The site to be bound on this transcriptional regulator from Streptosporangiales poses a problem of mixed chemistry. A helix presents small threonines among long polar and charged side chains, while the neighboring strands and loops set an aromatic ring and a proline among basic residues. A binder has to cover the nonpolar patches without stranding the polar groups between them.

Target sequence: MNLGPLERAIMDVIWDAQKSLLIREIQERLNDGAEKPLAYTTIQTVAERLVRKGLLSRAPERKAFRYGAARSRAEHLTELMLDALAESPDRSPVLSRFAQSVDLDDALRLLDELARRAGRGPAEQPPGWVPPPGQGD

Starting minibinder, 69 residues: SESFDEEEAREAVEILEEGDPEEAEIYVDMIEDFLEEIRNNPDEEVSESVIERLEELKEYYEDLAEAQQ

Predicted structure:
Amino acid sequence: MNLGPLERAIMDVIWDAQKSLLIREIQERLNDGAEKPLAYTTIQTVAERLVRKGLLSRAPERKAFRYGAARSRAEHLTELMLDALAESPDRSPVLSRFAQSVDLDDALRLLDELARRAGRGPAEQPPGWVPPPGQGD
Amino acid sequence: SESFDEEEAREAVEILEEGDPEEAEIYVDMIEDFLEEIRNNPDEEVSESVIERLEELKEYYEDLAEAQQ
Repeated sequence: MNLGPLERAIMDVIWDAQKSLLIREIQERLNDGAEKPLAYTTIQTVAERLVRKGLLSRAPERKAFRYGAARSRAEHLTELMLDALAESPDRSPVLSRFAQSVDLDDALRLLDELARRAGRGPAEQPPGWVPPPGQGD
Repeated sequence: SESFDEEEAREAVEILEEGDPEEAEIYVDMIEDFLEEIRNNPDEEVSESVIERLEELKEYYEDLAEAQQ
């Protein structure tokens, strides 16, 4: 769940690449313009740690492993949100505060997605809502 | 520089101890890279016990890789 700085940097490189990478390819991207280049073996050890944590998967390719993200960035972040919500014994006040705090455009997108999931038609809005031509809440 | 120190070498040993035997040939190459890094960075003073353990694991995976041929 909590990622150290190098772990996060490796995950960001792999998520941005949207494909599996060799350790050498990860190293090249992390060290591009870096003041303190990271050793291959350091990246190798951290990538293996990320596999152990379930954040990376690996597959053999010739005499090395390719490393890919086990889940997309969106899937990973969604899981973190659900885990946080699940810590509350009463989810109702947490959901209420989230709904009040989320950016309006995100709230409308979420409302549409929730309506679709519940079998309702798209664009079902609360009473009094008007579509924004740039209006804030 | 950012080198492979005692703590990282111990973690590498732990990873290799839990390794998948079917990937033995890759692990041999990984251990060779770890040992080379240790030799190239003597100021890190990786303990003899860790180096010996890496050498033991290298021999173990060499034997597994040969048996898989």

Nothing here is measured: all structures and binding effects are computational predictions.

In the starting model, the binder's N-terminal loop and first helix run along target Leu38, Thr41, Thr42, Thr45, Glu48, Arg49 and Arg52. Its second helix and the loop before it reach from target Thr41 and Gln44 across to Arg58, Pro60, Lys63, Ala64 and Phe65. A script chooses the edits, all in the binder, and each mutant is made from and compared with the best design so far, called the incumbent.

If we introduce F4Y, the prediction is steady binding. Binder Phe4, in the N-terminal loop, rests against target Thr41. Tyrosine keeps that contact and adds a hydrogen bond to target Thr45, while binder Glu2 loses touch with target Leu38. The gain and loss may cancel, or the new bond may be worth little more than the bonds to water it replaces. The starting design remains the incumbent.

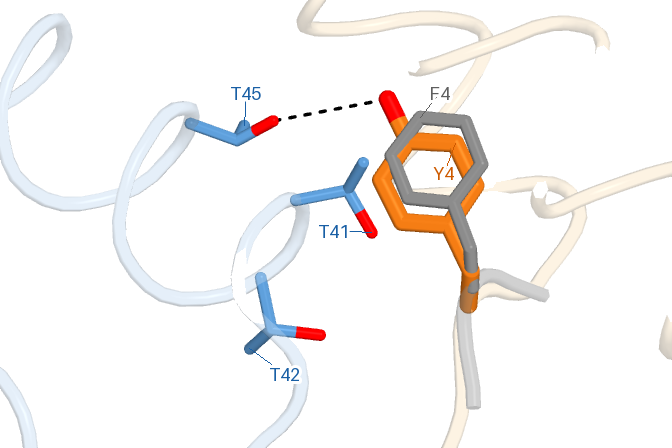
F4Y beside target Thr41, Thr42 and Thr45, with the old side chain in gray, the new one in orange and target residues in blue. Throughout, dashed lines are the polar contacts of just the one model drawn; a bond that most other predictions lack is treated as absent in the text.

The short version for E18D/F34R: likely much worse binding. In the incumbent, Glu18 on the first helix forms a salt bridge with target Arg52, and Phe34 on the second lies against target Thr41 and Gln44. The mutant cannot be placed on the target with confidence, so it offers no new contacts to read. Aspartate shortens the reach of the acid, and arginine puts a charge where a ring covered the target helix. Either could contribute, and neither is kept.

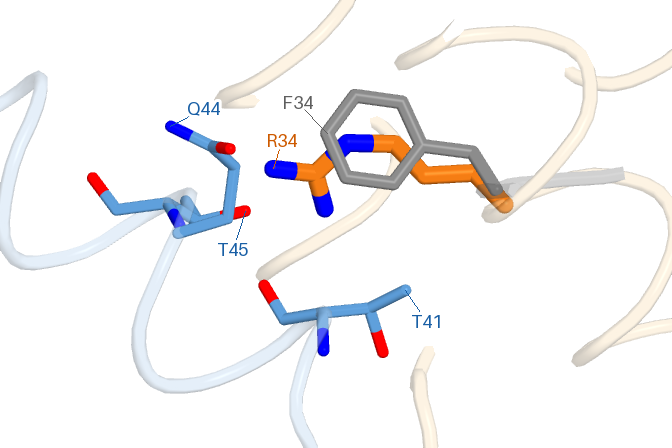
F34R near target Thr41, Gln44 and Thr45, with the mutant overlaid on the incumbent's pose.

Predicted binding by the E37D mutant surpasses that of the incumbent. Binder Glu37, on the second helix, only leans on target Thr41. Aspartate keeps that contact and also hydrogen-bonds to it, plausibly because a side chain one carbon shorter holds its carboxylate at a better distance from the hydroxyl. Elsewhere, binder Glu2 gains a salt bridge with target Lys36. The edit is carried forward.

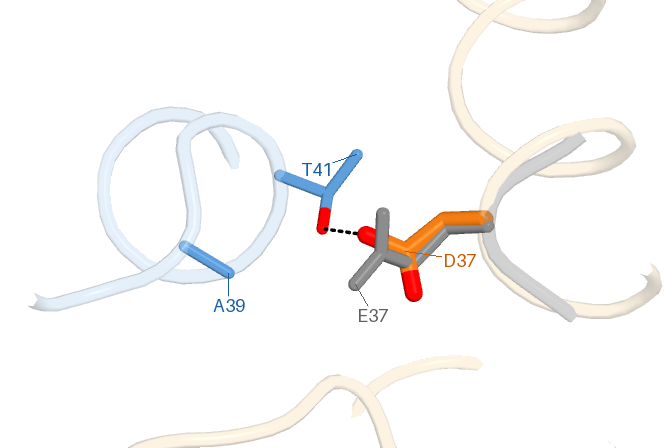
E37D with target Ala39 and Thr41.

Set against the incumbent, the E2Q/E18R mutant is predicted to bind far worse. Before the edits, binder Glu2 touches target Lys36 and pairs with its charge, while binder Glu18 only grazes target Arg52. Afterwards there is no reliable model of the complex. Glutamine gives up the salt bridge, and arginine brings a positive charge near Arg52. Repulsion is a reasonable suspicion, but the two edits are not separated, and both are dropped.

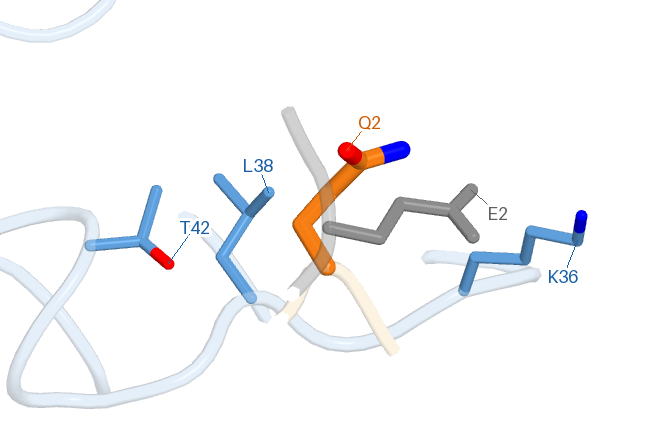
E2Q with target Lys36, Leu38 and Thr42.

On the computed evidence, E11D/I15Y is a large loss for binding. Both positions are on the binder's first helix, where Glu11 lies along target Thr45 and Arg49 and forms a salt bridge with the latter, and Ile15 sits against target Glu48. The mutant finds no convincing position on the target. Aspartate may fall short of the arginine, or tyrosine may be too bulky for the gap between the helices. The incumbent stands.

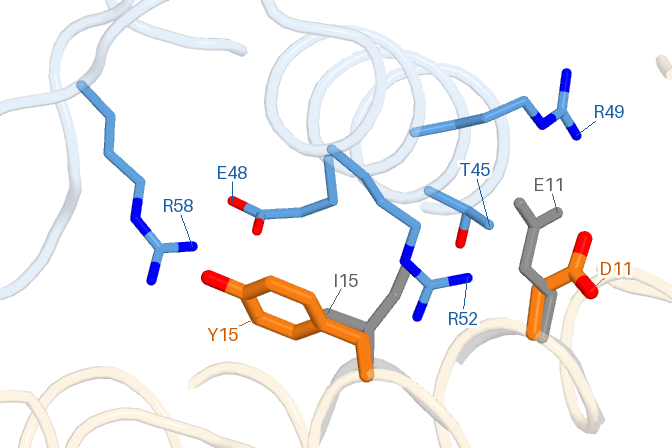
E11D/I15Y near target Thr45, Glu48, Arg49, Arg52 and Arg58, with the mutant overlaid on the incumbent's pose.

If D29N is made, binding to the target is likely to be better. Binder Asp29, on the second helix, hardly reaches Lys63 in a target loop. Asparagine settles against that residue and hydrogen-bonds to its backbone. Although an acid might seem the natural neighbor for lysine, an amide can donate a hydrogen bond as a charged carboxylate cannot, which may be what this stretch of backbone needs. Asn29 joins the incumbent.

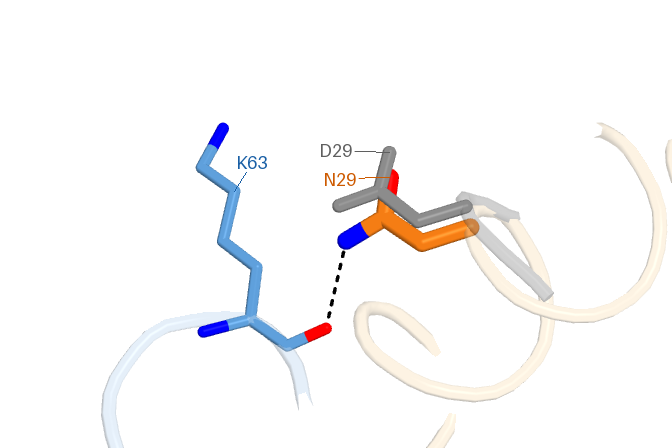
D29N with target Lys63.

With E18A/E23Y introduced, we expect tighter binding. Alanine gives up the salt bridge that binder Glu18 makes with target Arg52 in the incumbent, and has no lasting contact of its own. In the loop between the binder's first two helices, Glu23 touches target Phe65, whereas Tyr23 covers both Pro60 and Phe65. Aromatic rings pack well against proline and phenylalanine, so this is an attractive explanation, though alanine's liking for helices could also help. The salt bridge is evidently dispensable in this combination, and both edits are kept.

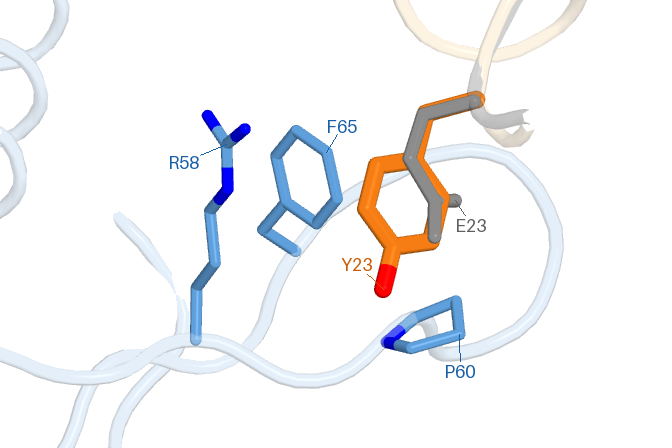
E23Y with target Arg58, Pro60 and Phe65.

For D63A, in brief: likely no change in binding. Binder position 63 is on the third helix and makes no sustained contact with the target as either aspartate or alanine. Removing a charge away from the interface appears to matter little, and the incumbent keeps Asp63.

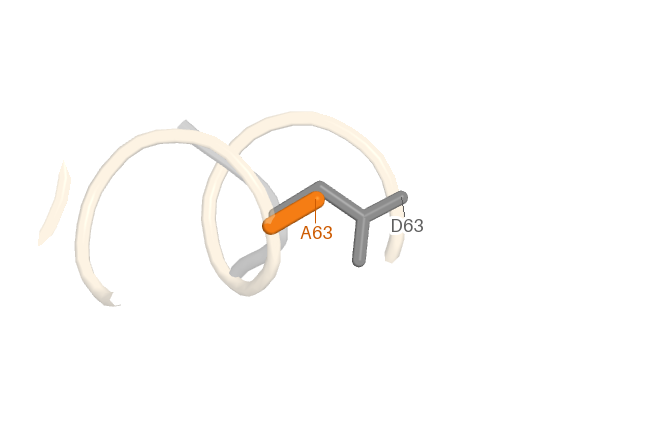
D63A, with no target residue close enough to be drawn.

Modelled binding by the I15V/Y23L mutant trails far behind that of the incumbent. The edits trim two contacts, binder Ile15 against target Glu48 and binder Tyr23 against target Pro60 and Phe65, and the bound arrangement becomes uncertain. Valine is a carbon smaller than isoleucine, and leucine lacks the flat face of a ring. Thinning both patches at once may leave too little to anchor the binder, though the share of each is unknown. Neither edit is retained.

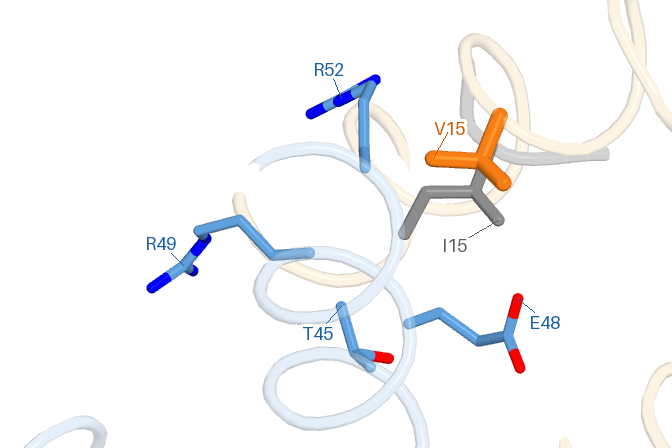
I15V near target Thr45, Glu48, Arg49 and Arg52, with the mutant overlaid on the incumbent's pose.

Compared with the incumbent, the N29Q mutant has about equivalent predicted binding. Glutamine still lies against target Lys63 but loses the backbone hydrogen bond made by binder Asn29. This tempers the earlier explanation, since the bond alone seems not to account for the advantage over aspartate. What the two amides share is a neutral side chain in contact with Lys63. Asn29 stays.

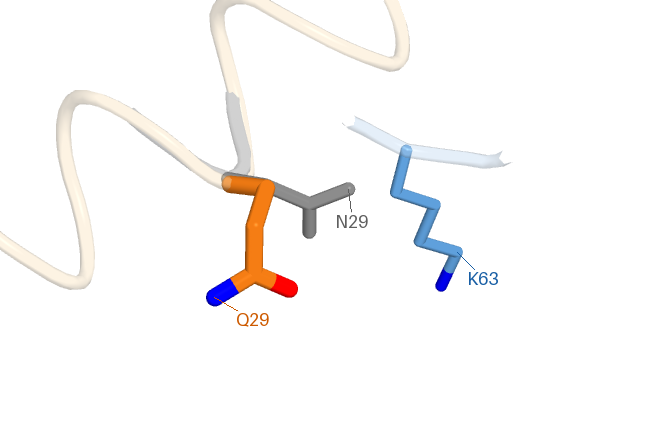
N29Q with target Lys63.

By the modelling, F4Q/E8Q is a loss for binding. Binder Gln4 no longer holds the contact that Phe4 makes with target Thr41. On the first helix, Gln8 preserves the hydrogen bond and packing of Glu8 with target Thr42 and extends to Thr45. Elsewhere, binder Glu2 comes away from target Lys36, and binder Phe34 from target Gln44. Because position 8 keeps its contacts, the missing ring is the likelier cause, although it is not tested alone. The mutant is set aside.

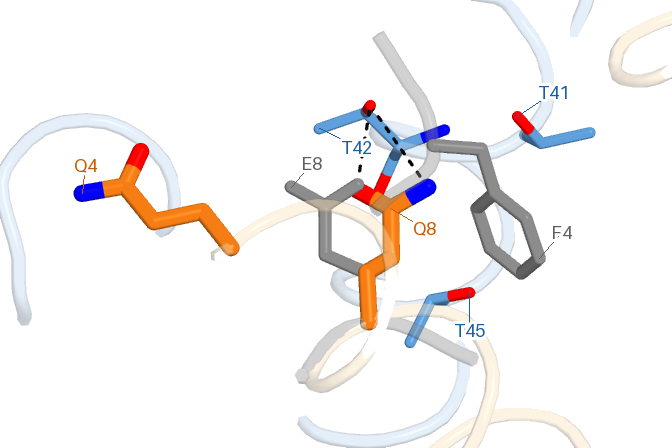
F4Q/E8Q with target Thr41, Thr42 and Thr45.

If A12L/Y23F is made, binding is likely to be much poorer. Binder position 12, on the first helix, only brushes target Thr45 as either alanine or leucine. Phe23 covers target Pro60 and Phe65 as Tyr23 does, and the one contact lost is between binder Glu2 and target Lys36. These contacts do not explain so large a drop. Leucine might crowd the binder's own fold, or the tyrosine hydroxyl might matter in some unseen way. Ala12 and Tyr23 remain.

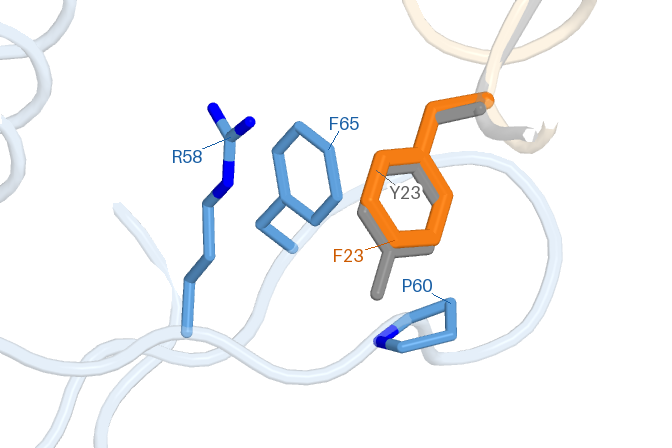
Y23F with target Arg58, Pro60 and Phe65.

Introducing I15E gives looser binding in the prediction. Like isoleucine, the binder's new glutamate lies against target Glu48, but it now brings two negative charges close together. It also gains a salt bridge with target Arg52, while binder Glu2 again slips off target Lys36. The repulsion and the loss of a nonpolar side chain probably outweigh the new ion pair, so a charge has to be judged against all its neighbors. The incumbent keeps Ile15.

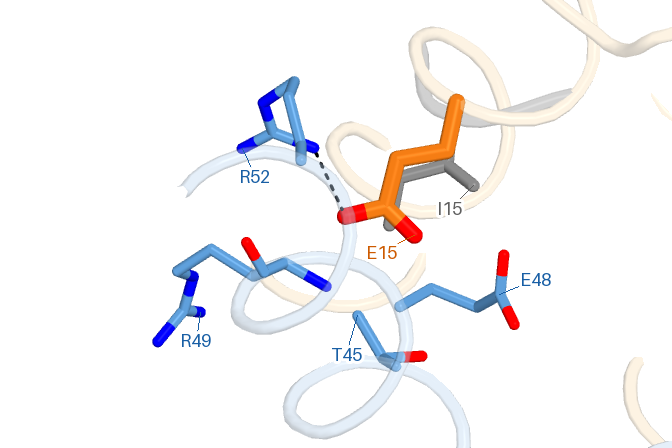
I15E with target Thr45, Glu48, Arg49 and Arg52.

The summary for E11L/Y23Q: likely worse binding. In the incumbent, binder Glu11 touches target Thr45 and forms salt bridges with both Arg49 and Arg52. Leucine lies on Thr45 and Arg49 but can pair with neither charge, and binder Glu14 takes up a salt bridge with Arg52. Binder Gln23 still reaches target Pro60 and Phe65, though without a ring, and binder Asn29 loses its packing on target Lys63. Weaker charge pairing and poorer cover of the nonpolar patch are both plausible causes. Both edits are discarded.

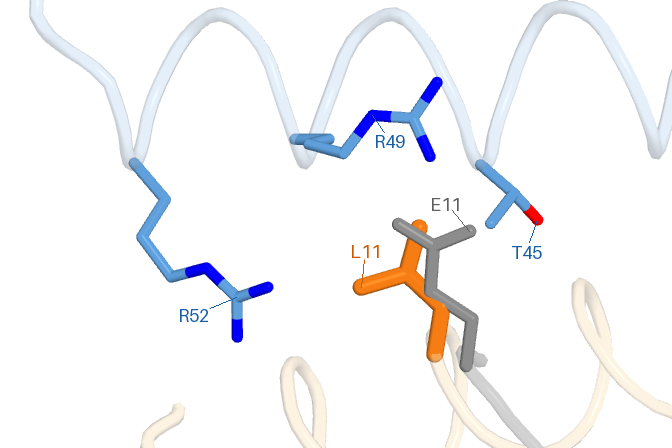
E11L with target Thr45, Arg49 and Arg52.

Computed binding by the R39K mutant resembles that of the incumbent. Binder position 39 is on the second helix, but neither arginine nor lysine there engages the target consistently. The swap also preserves the charge, so little effect is unsurprising. Arg39 is left in place.

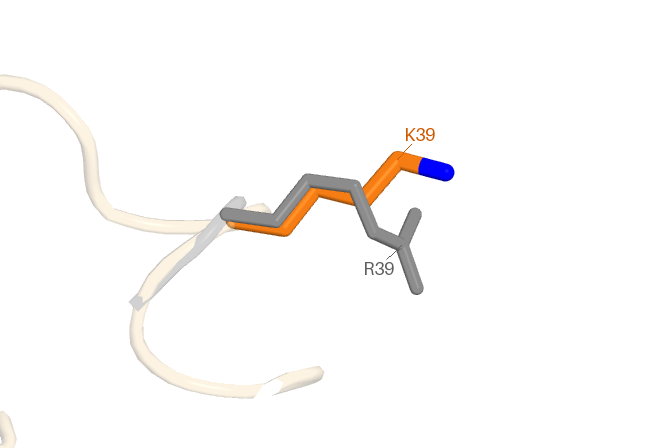
R39K, with no target residue near enough to be shown.

Weighed against the incumbent, the E2K/E8T mutant is predicted to bind better. Binder Glu2 touches only target Lys36, whereas Lys2 lies along Lys36 and Leu38 and makes a backbone-to-backbone hydrogen bond with Ala39. Binder Thr8 gives up the hydrogen bond from Glu8 to target Thr42 but packs against both Thr42 and Thr45. The backbones of binder Ser3 and Phe4 now hydrogen-bond to Thr42, and binder Tyr23 gains contact with target Arg58.

One reading is that the shorter side chain at position 8 frees Thr42 for the binder's backbone, while lysine's long hydrocarbon stem settles on the target loop despite the like charge of Lys36. Neither edit can be credited alone, and they go forward together.

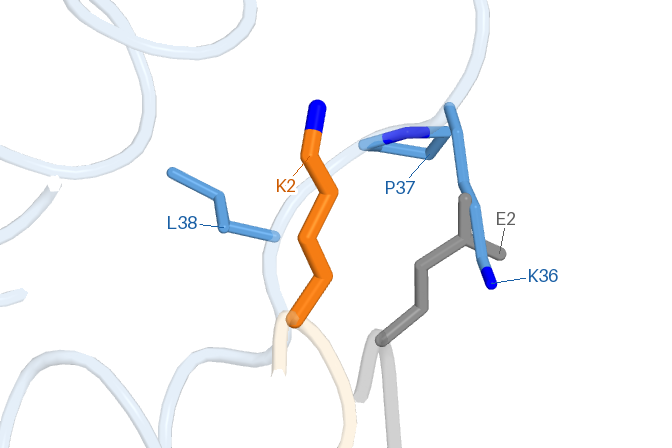
E2K with target Lys36, Pro37 and Leu38.

As modelled, F4W/F34W is a large loss for binding. Locally, both tryptophans look well placed. Binder Trp4 keeps its packing on target Thr41 and hydrogen-bonds to it, and binder Trp34 keeps the contacts with target Thr41 and Gln44 while adding a hydrogen bond to Gln44. However, the backbone bond from position 4 to target Thr42 disappears, as do the contacts of binder Lys2 with target Lys36, Leu38 and Ala39. The extra bulk around Thr41, from either ring or both, seems to displace the N-terminal loop. The incumbent is unchanged.

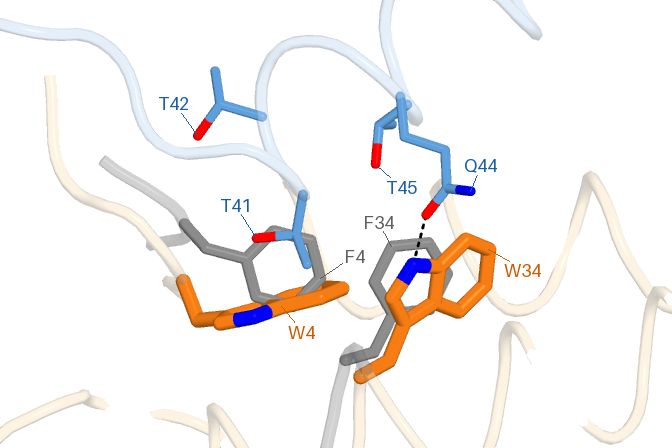
F4W/F34W with target Thr41, Thr42, Gln44 and Thr45.

The best design overall carries E2K/E8T/E18A/E23Y/D29N/E37D. It is predicted to bind far better than the starting design, and its interface is modelled with confidence.

Final sequence: SKSFDEETAREAVEILEAGDPEYAEIYVNMIEDFLEDIRNNPDEEVSESVIERLEELKEYYEDLAEAQQ

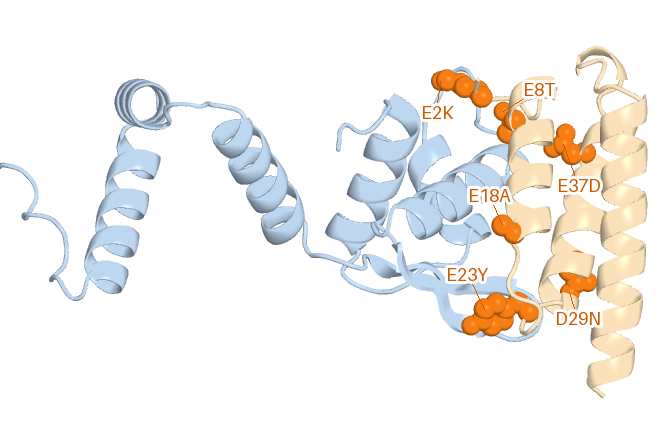
The whole final complex, with the target in pale blue, the binder in pale orange and the side chains that differ from the start as orange spheres.

Along the target's helix and the loop before it, the predictions favor a close fit with backbone hydrogen bonds. Binder Lys2 and Thr8, as a pair, accompany an N-terminal loop bonded to target Ala39 and Thr42. Around target Thr41 and Gln44, they favor single rings, with phenylalanine or tyrosine at binder position 4 and phenylalanine at 34, along with the short acid Asp37. Further along, they favor binder Glu11 facing target Arg49 and the nonpolar Ile15 against target Thr45 and Glu48. Alanine suffices at binder position 18.

On the target's strands and their connecting loop, the predictions favor binder Tyr23 over Arg58, Pro60 and Phe65, and a neutral amide at binder position 29 beside Lys63. Binder Ile26 and Met30 also cover Phe65, Tyr27 hydrogen-bonds to Arg58, and Glu25 pairs with Lys63, although these four are never varied. Binder positions 39 and 63 make little difference in the swaps tried.

The clearest thing to avoid is an acid at binder position 15, next to target Glu48. With less certainty, because the edits come in pairs, the predictions also disfavor losing the ring at 4 or 34, enlarging both to tryptophan, replacing Glu11 or Tyr23, resizing Ile15, and putting leucine at 12 or aspartate or arginine at 18. An added hydrogen bond or salt bridge is not enough to improve predicted binding here if the surrounding fit suffers.